The target is a PEP-CTERM sorting domain-containing protein from Corallococcus.

Target sequence, possibly a single domain: MADAGYRSIEVSVVNNTQATLNVRTATITGVDTGWIDGEQATVGEPIEQYAGALWGVSTDNPAATAGATVHLSGFGNVPVAIDFRNDQFGTSTVNATGNDKIRTSVGQLQTSDPNHTIFQVELLPAQTIAHTQALALRGVGGIAGLLAAHKKDK

Starting binder sequence: GPPGPGASGAERRAYDARMRAKMRAILRPQLADVEAQIPQARREADAGSDVGLMRKYMLRRRKHDLRVAIRLNA

Folding the sequences together gives this model.
Amino acid sequence: MADAGYRSIEVSVVNNTQATLNVRTATITGVDTGWIDGEQATVGEPIEQYAGALWGVSTDNPAATAGATVHLSGFGNVPVAIDFRNDQFGTSTVNATGNDKIRTSVGQLQTSDPNHTIFQVELLPAQTIAHTQALALRGVGGIAGLLAAHKKDK
Amino acid sequence: GPPGPGASGAERRAYDARMRAKMRAILRPQLADVEAQIPQARREADAGSDVGLMRKYMLRRRKHDLRVAIRLNA
């Protein structure tokens, strides 16, 4: 993982929908802000069904907001919009706007340092969350489940 | 071992950093293994294998979960 500067915000995006989504636009919205190495949202980047992406922006300027907006197309009537920012006061905001076929759910994964925040955005079928939750639950225990499986395989 | 009850903040931060580094060392080979398996699972799915399709989906999600886990331990 690359240097996260003085202030950063990162989003893990999980595609639990039935279709591949693609980055249609990706725009940095903060001053003095750049993509974290290895965490840039790139136009044309696919997020395949049940796959994910990790995007992040950072700034070395203590007075700057670190932020970006990414639009994802390929499923539904308009692109999904994901706007994420961490302002100079360490207040992070993630707004994920779905469409007619995609619902969004946002949660924070890392809360210990307000200057370096990490969120997860789940993209889910709009018609029923129960079906998608059942499929996503095959990944229940993400980090913990992977660690348990590792111990048994040794 | 873990720092004792009288440990300084610097000692605690150093211990935490070592534990995160150990976790990353465990996770990175698993990520590499998952990444190596994806092309074959994709080929099996493209050939019509139901097992291959389910394995492809599982590997995609595991790849992403591993990337996030490594980042959380940076």
């Amino acid at each position: 993982m690359a240097d996260a500067g003085y202030r950063s915000i990162e989003v893990s995006v999980v595609n639990n929908t039935q279709a591949t989504l693609n980055v249609r636009t990706a725009t940095i919205t903060g001053v003095d802000t750049g993509w974290i190495d290895g965490e840039q949202a790139t136009v044309g980047e696919p997020i395949e069904q049940y796959a994910g992406a990790l995007w992040g922006v950072s700034t070395d300027n203590p007075a700057a907001t670190a932020g970006a907006t990414v639009h994802l197309s390929g499923f539904g009537n308009v692109p999904v919009a994901i706007d994420f920012r961490n302002d100079q006061f360490g207040t992070s905001t993630v707004n994920a706007t779905g469409n007619d076929k995609i619902r969004t759910s946002v949660g924070q994964l890392q809360t210990s340092d307000p200057n370096h925040t990490i969120f997860q955005v789940e993209l889910l079928p709009a018609q029923t969350i129960a079906h998608t939750q059942a499929l996503a639950l095959r990944g229940v225990g993400g980090i913990a489940g992977l660690l348990a499986a590792h111990k048994k395989d040794k | 071992g873990p720092p004792g009850p009288g440990a300084s903040g610097a000692e605690r931060r150093a211990y935490d950093a070592r534990m995160r580094a150990k976790m990353r060392a465990i996770l990175r080979p698993q990520l590499a293994d998952v990444e190596a398996q994806i092309p074959q699972a994709r080929r099996e799915a493209d050939a019509g294998s139901d097992v291959g399709l389910m394995r492809k989906y599982m590997l995609r999600r595991r790849k992403h979960d591993l990337r996030v886990a490594i980042r959380l331990n940076a």

All structures and binding changes here are computed predictions for each variant, not measurements.

## Round 1

Near the binder's C-terminus, R71 forms a salt bridge with target E10 and lies against M1, L54 and I118, while A74 touches target M1. Do R71→P and A74→S make the association less stable?

Prediction: Yes, much less stable, so the starting design remains the baseline. S74 still meets M1, but P71 only grazes the target and the binder shifts. Proline cannot form the salt bridge and tends to disrupt helices, making it the likelier cause.

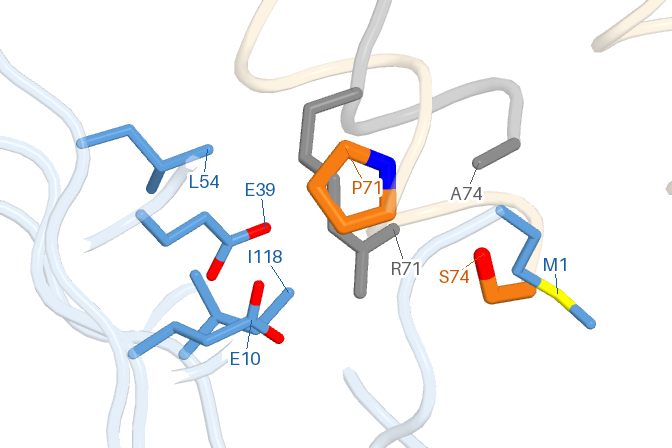
R71→P and A74→S near target M1, E10, L54 and I118, with old side chains gray, new ones orange and target residues blue. The close-ups each come from a single predicted structure, whose polar contacts are dashed; the text follows the consensus of the predictions, so the two can differ.

## Round 2

L66, in the binder's second helix, brushes target L146. Does L66→V improve binding over the baseline?

Prediction: No, binding is on a par, and the mutation is not kept. Valine brushes L146 too, suggesting that so marginal a contact can tolerate a shorter side chain.

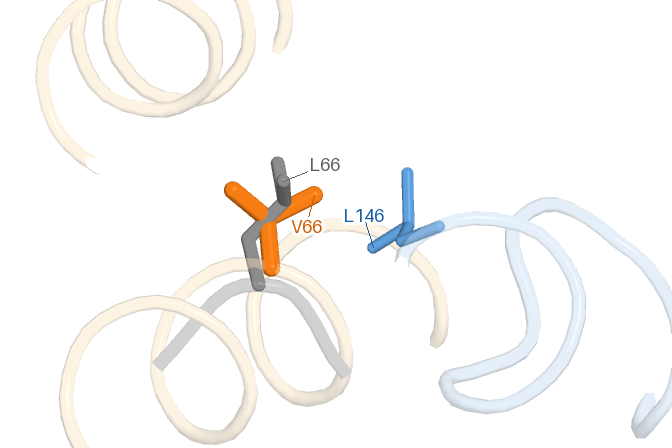
L66→V beside target L146.

## Round 3

Binder L72 lightly contacts target L109, Q110, I118 and I143. With L72→Y, is binding tightened or loosened?

Prediction: Loosened, by the look of it, and the baseline stays. Tyrosine settles against target L109, Q110, I118 and L147, but binder R71 loses its contact with I118. The ring may gain its place at a neighbor's expense.

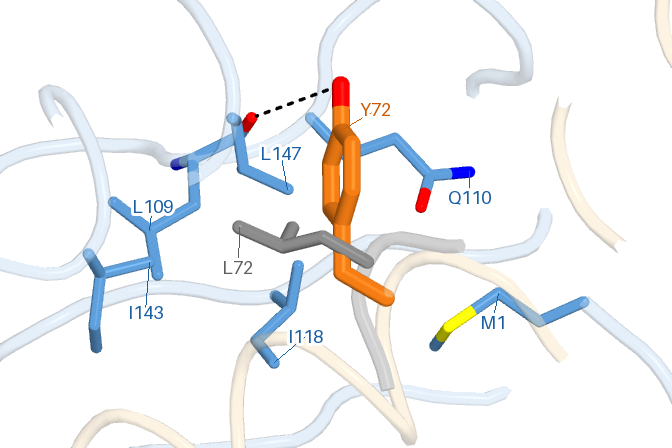
L72→Y among target L109, Q110, I118 and L147.

## Round 4

Binder L66 grazes target L146, and R67 grazes target G38 and L54. Is binding preserved, improved or reduced following L66→F and R67→D?

Prediction: Reduced, so both are dropped. F66 rests more fully on L146, while D67 makes no lasting contact. Aspartate may be unwelcome near the target's acidic E39, though the two effects cannot be separated.

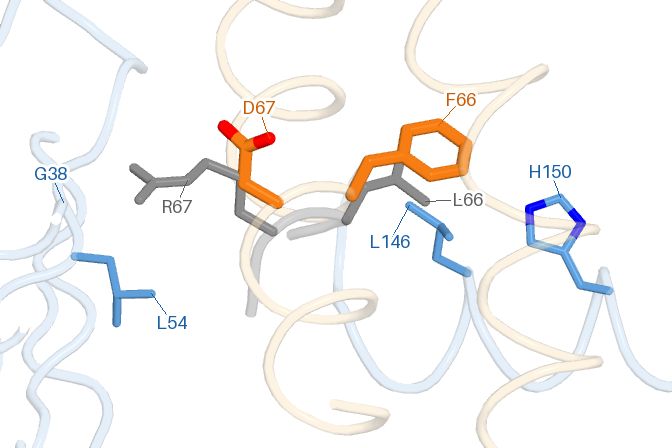
L66→F and R67→D with target G38, L54 and L146.

## Round 5

Binder M54 has no regular partner, R71 pairs with target E10, and L72 skims target L109 and I118. Are M54→T, R71→A and L72→F together expected to enhance or reduce affinity?

Prediction: They are expected to reduce it sharply, and none is kept. The binder moves, T54 stays out of contact, and F72 meets target I118 and L147. Alanine lacks arginine's charge and reach, so the lost E10 bridge is a plausible cause.

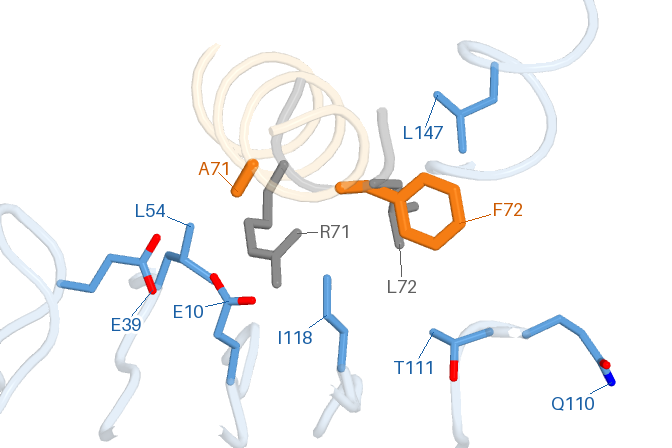
R71→A and L72→F near target E10, L54, I118 and L147.

## Round 6

In the binder's first helix, I26 touches target H150 and L27 has no stable partner. In the second, H64 hydrogen-bonds to target S12 and lies over G52 and A53. Do I26→T, L27→F and H64→M destabilize the association?

Prediction: Yes, severely, and the baseline stands. The binder can no longer be placed reliably. Methionine cannot reproduce histidine's hydrogen bonding, but the first-helix mutations could also disturb the fold.

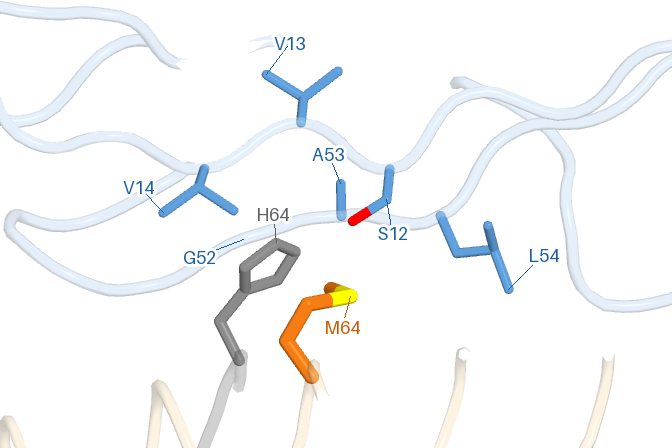
H64→M by target S12, G52 and A53.

## Round 7

Binder Y57 hydrogen-bonds to target Q49 and leans on Q49 and Y50, while L66 brushes target L146. Does the version with Y57→V and L66→H bind better than the baseline?

Prediction: No, it binds about as well and is not adopted. In a shifted pose, V57 keeps the Y50 contact and H66 has no consistent partner. The Q49 hydrogen bond appears dispensable, although new contacts from binder R71 and L72 may compensate.

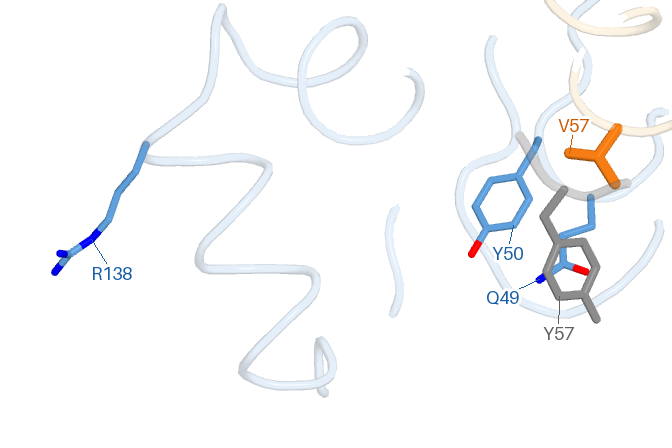
Y57→V next to target Q49 and Y50.

## Round 8

Binder Y57 engages target Q49 and Y50, and D65 sits at the edge of target G139, G142 and L146. With Y57→M and D65→F, is binding tightened or loosened?

Prediction: It appears tightened, and this becomes the baseline. The binder repositions, bringing M57 against target L146 and F65 against V14, while R71 adds a salt bridge to target E39. Replacing a charge with an aromatic ring probably suits these nonpolar surroundings, but either mutation could be responsible.

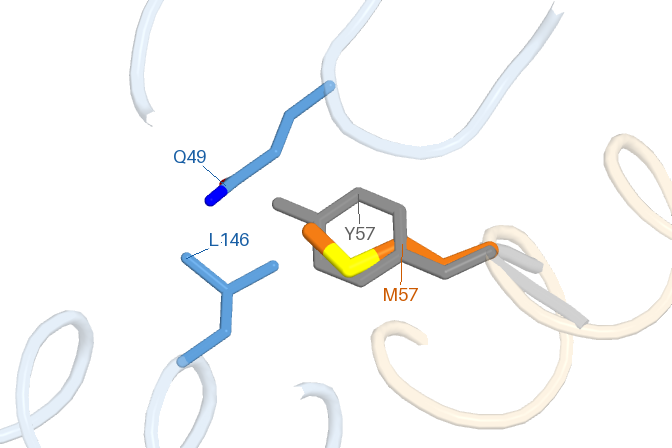
Y57→M with target Q49 and L146, the two binders superimposed.

## Round 9

In this baseline, binder D50 forms a salt bridge with target K151, and R71 bridges to target E10 and E39. Is binding preserved, improved or reduced following D50→W and R71→D?

Prediction: Greatly reduced, with no dependable binding mode, so both are discarded. Neither replacement can maintain those bridges, and aspartate at 71 would likely be repelled by the two glutamates.

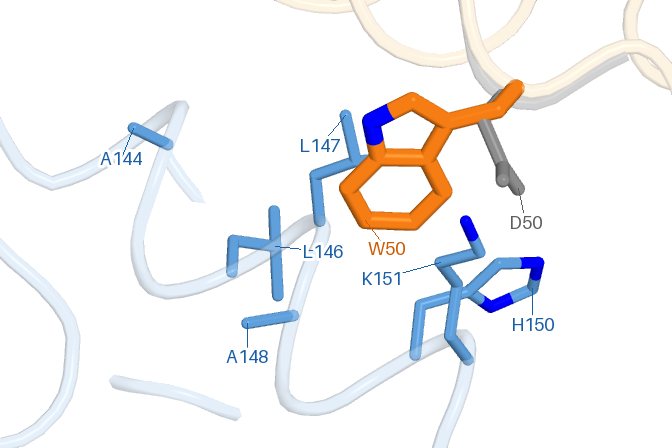
D50→W near target H150 and K151, overlaid on the baseline pose.

## Round 10

Binder R60, in the second helix, lies along target E48 and forms a salt bridge with it. Is R60→L expected to enhance or reduce affinity?

Prediction: It is expected to enhance it, and joins the baseline. Leucine nestles against target E48 and A51, while binder R42 and K56 take over pairing with E48. Binder H64 also gains a hydrogen bond to the target's A53 backbone. Leucine seems to supply nonpolar contact while other residues satisfy the charge.

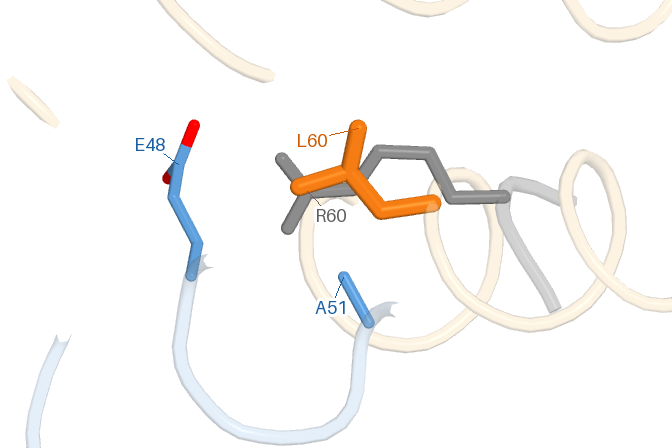
R60→L beside target E48 and A51.

## Round 11

Binder L60 rests on target E48 and A51, V68 grazes target S12 and L109, and R71 pairs with target E10 and E39. Do L60→M, V68→N and R71→Y make the association less stable?

Prediction: Yes, far less stable, and the baseline is unchanged. No credible arrangement emerges. Tyrosine lacks the positive charge the glutamates seem to favor, though the other mutations may contribute.

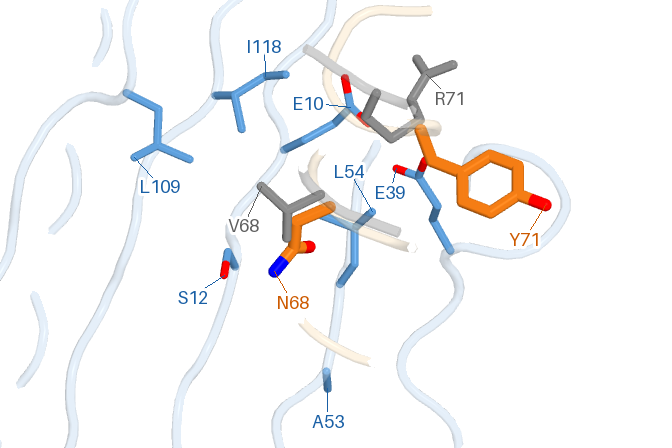
R71→Y and V68→N near target E10, S12, E39 and L109, overlaid on the baseline pose.

## Round 12

Binder V68 makes only light contact with target S12 and L109. Does V68→R improve binding over the baseline?

Prediction: No, binding declines steeply, and valine stays. This one mutation leaves the binder's placement uncertain. Position 68 lies about a helical turn from both H64 and R71, so a long, charged side chain may crowd the face they present to the target.

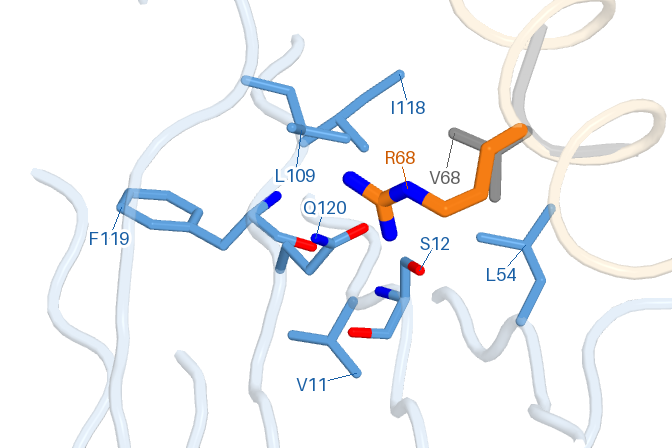
V68→R among target S12, L54, L109 and I118, overlaid on the baseline pose.

## Round 13

D16, in the binder's first helix, has no persistent contact with the target. With D16→E, is binding tightened or loosened?

Prediction: Seemingly neither, and the mutation is not kept. Glutamate retains the charge and also stays clear of the target, which probably explains the lack of effect.

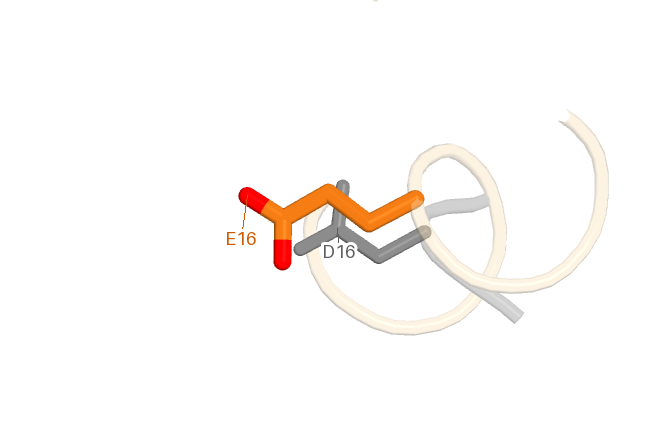
D16→E, with no target residue close enough to draw.

## Round 14

Binder L60 contacts target E48 and A51. H64 hydrogen-bonds to target S12 and the A53 backbone, and also touches G52 and L54. Is binding preserved, improved or reduced following L60→K and H64→K?

Prediction: Heavily reduced, so the baseline holds. The complex has no trustworthy pose. A flexible, charged lysine probably cannot match histidine's fit against the target's strands, and K60 also gives up leucine's nonpolar shape.

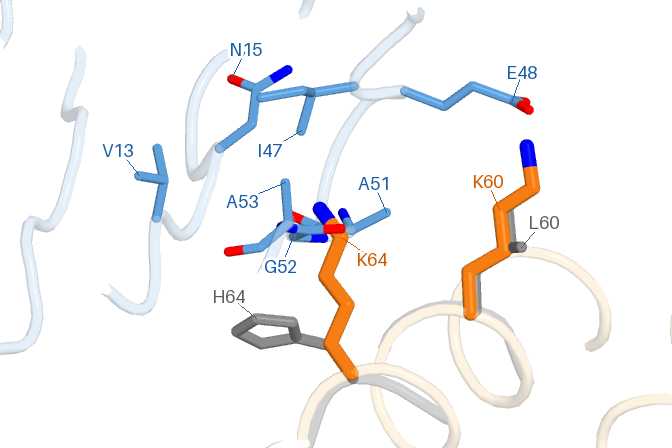
H64→K and L60→K near target E48, A51, G52 and A53, overlaid on the baseline pose.

## Round 15

Binder R67 donates a hydrogen bond to the backbone of target G38. Is R67→K expected to enhance or reduce affinity?

Prediction: It is expected to do neither, and the baseline keeps arginine. Lysine retains the positive charge but forms no regular contact, so the G38 bond seems to matter little.

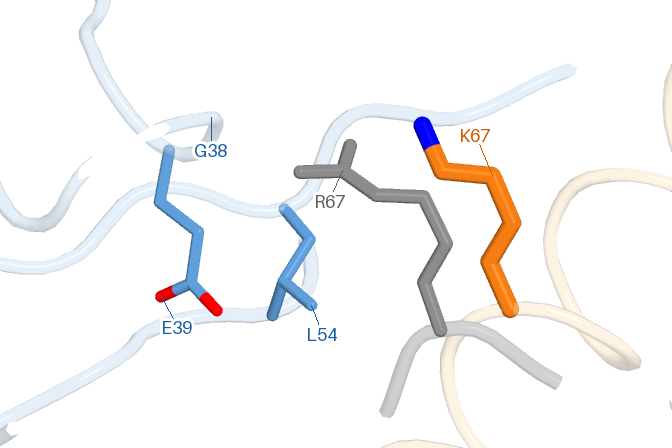
R67→K by target G38, E39 and L54.

## Round 16

Binder R61 hydrogen-bonds to target N16 and the Y50 backbone, A74 touches target M1, and D50 now has no stable partner. Do D50→E, R61→Y and A74→Y destabilize the association?

Prediction: Yes, substantially, and none is carried forward. E50 remains unpaired and Y74 still meets M1, but Y61 merely skims target Y50, G142 and I143. The binder shifts, and its H64 loses hold of the target's A53 backbone and L54. Removing R61's hydrogen bonds is the likeliest explanation.

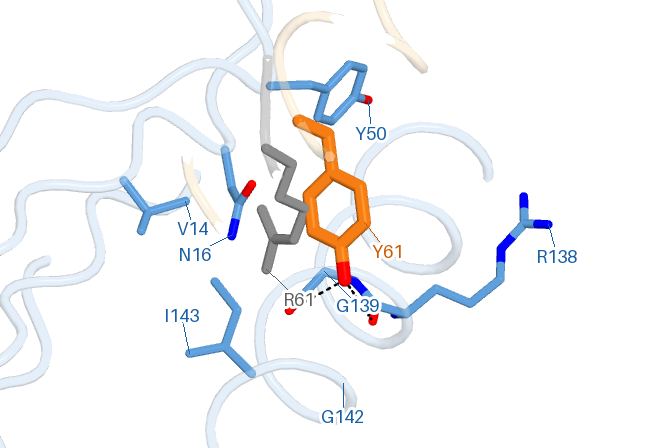
R61→Y among target N16, Y50, G142 and I143.

## Round 17

In the binder's second helix, L53 makes no lasting contact, M54 brushes target L147, and R67 bonds to the target's G38 backbone. Do L53→D, M54→W and R67→K improve binding over the baseline?

Prediction: Yes, binding improves, and all three enter the baseline. D53 and K67 have no consistent partners, and W54 only grazes target Y50. In the shifted pose, binder M58 meets Y50 and R71 regains target I118 while releasing E39. R67→K alone made little difference, which points toward 53 or 54, but their direct contacts do not explain the gain.

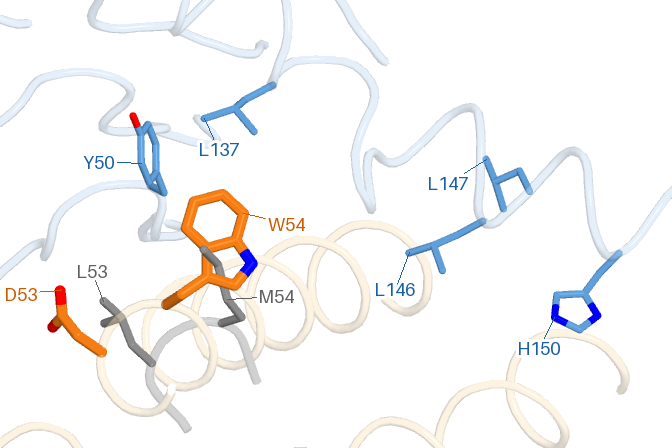
M54→W and L53→D near target Y50, L146 and L147.

## Round 18

Binder D16 still has no regular partner on the target. With D16→M, is binding tightened or loosened?

Prediction: Apparently neither, so aspartate stays. The pose changes, but methionine finds no partner either. With acidic and nonpolar replacements both tolerated, this position probably lies outside the interface.

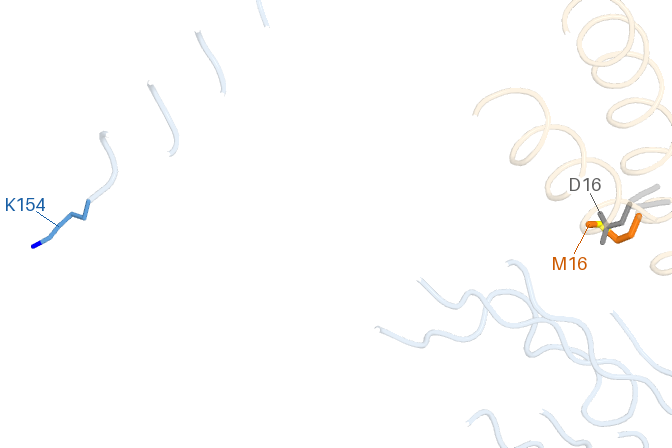
D16→M with target K154.

## Round 19

Binder F65 lies against target V14 and I143, V68 grazes target S12 and L109, and A74 brushes target M1. Is binding preserved, improved or reduced following F65→E, V68→F and A74→P?

Prediction: Drastically reduced, and the baseline is retained. No convincing pose remains. Glutamate would bring a charge to a hydrophobic patch, and phenylalanine may be too large at 68, but no single mutation can be blamed.

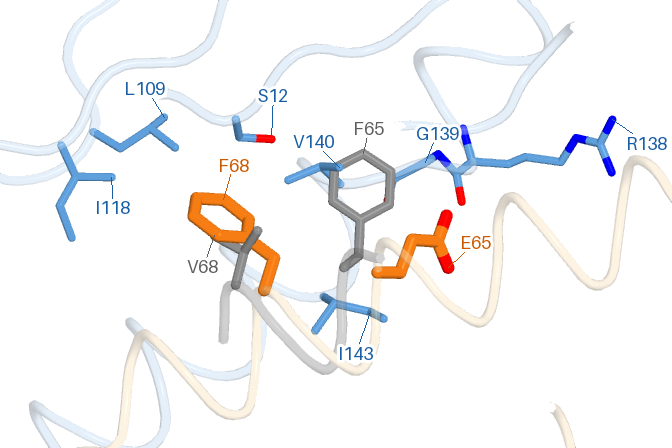
V68→F and F65→E near target S12, L109, I118 and I143.

## What the predictions favor

The best design comes from round 17 and carries L53→D, M54→W, Y57→M, R60→L, D65→F and R67→K. It has a confidently modelled interface and is predicted to bind far better than the starting design.

Final binder sequence: GPPGPGASGAERRAYDARMRAKMRAILRPQLADVEAQIPQARREADAGSDVGDWRKMMLLRRKHFLKVAIRLNA

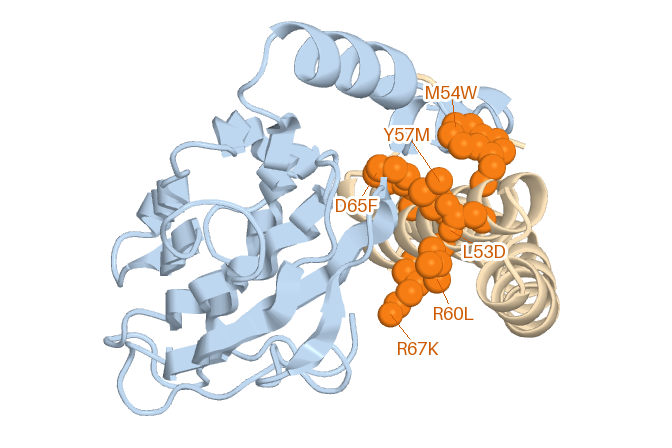
The final complex, with the target pale blue, the binder pale orange and side chains that differ from the start as orange spheres.

The predictions favor an interface carried by the binder's second helix, with three polar anchors. R61 hydrogen-bonds to target N16 and the backbones of Y50, L137 and V140. H64 fits against target S12, G52, A53 and L54, bonding to S12 and the A53 backbone. R71 pairs with target E10 while lying across L54 and I118. Every variant replacing one of these anchors is predicted to bind much more weakly, although each carries other mutations too.

Around them, the favored side chains are nonpolar: methionines at 57 and 58 by target Y50, phenylalanine at 65 on target V14 and I143, and leucine at 72 by target L109. Leucine at 60 is preferred over arginine, with binder R42 and K56 pairing with target E48 instead. Position 68 appears to need something small like valine, while 16 tolerates varied side chains and 67 accepts lysine or arginine.

The predictions argue against arginine at 68 and tyrosine at 72 and, less directly, against acidic residues at 65, 67 or 71. They also caution against adding bulk simply to touch more of the target, since extra contact at one position can accompany weaker modelled binding overall.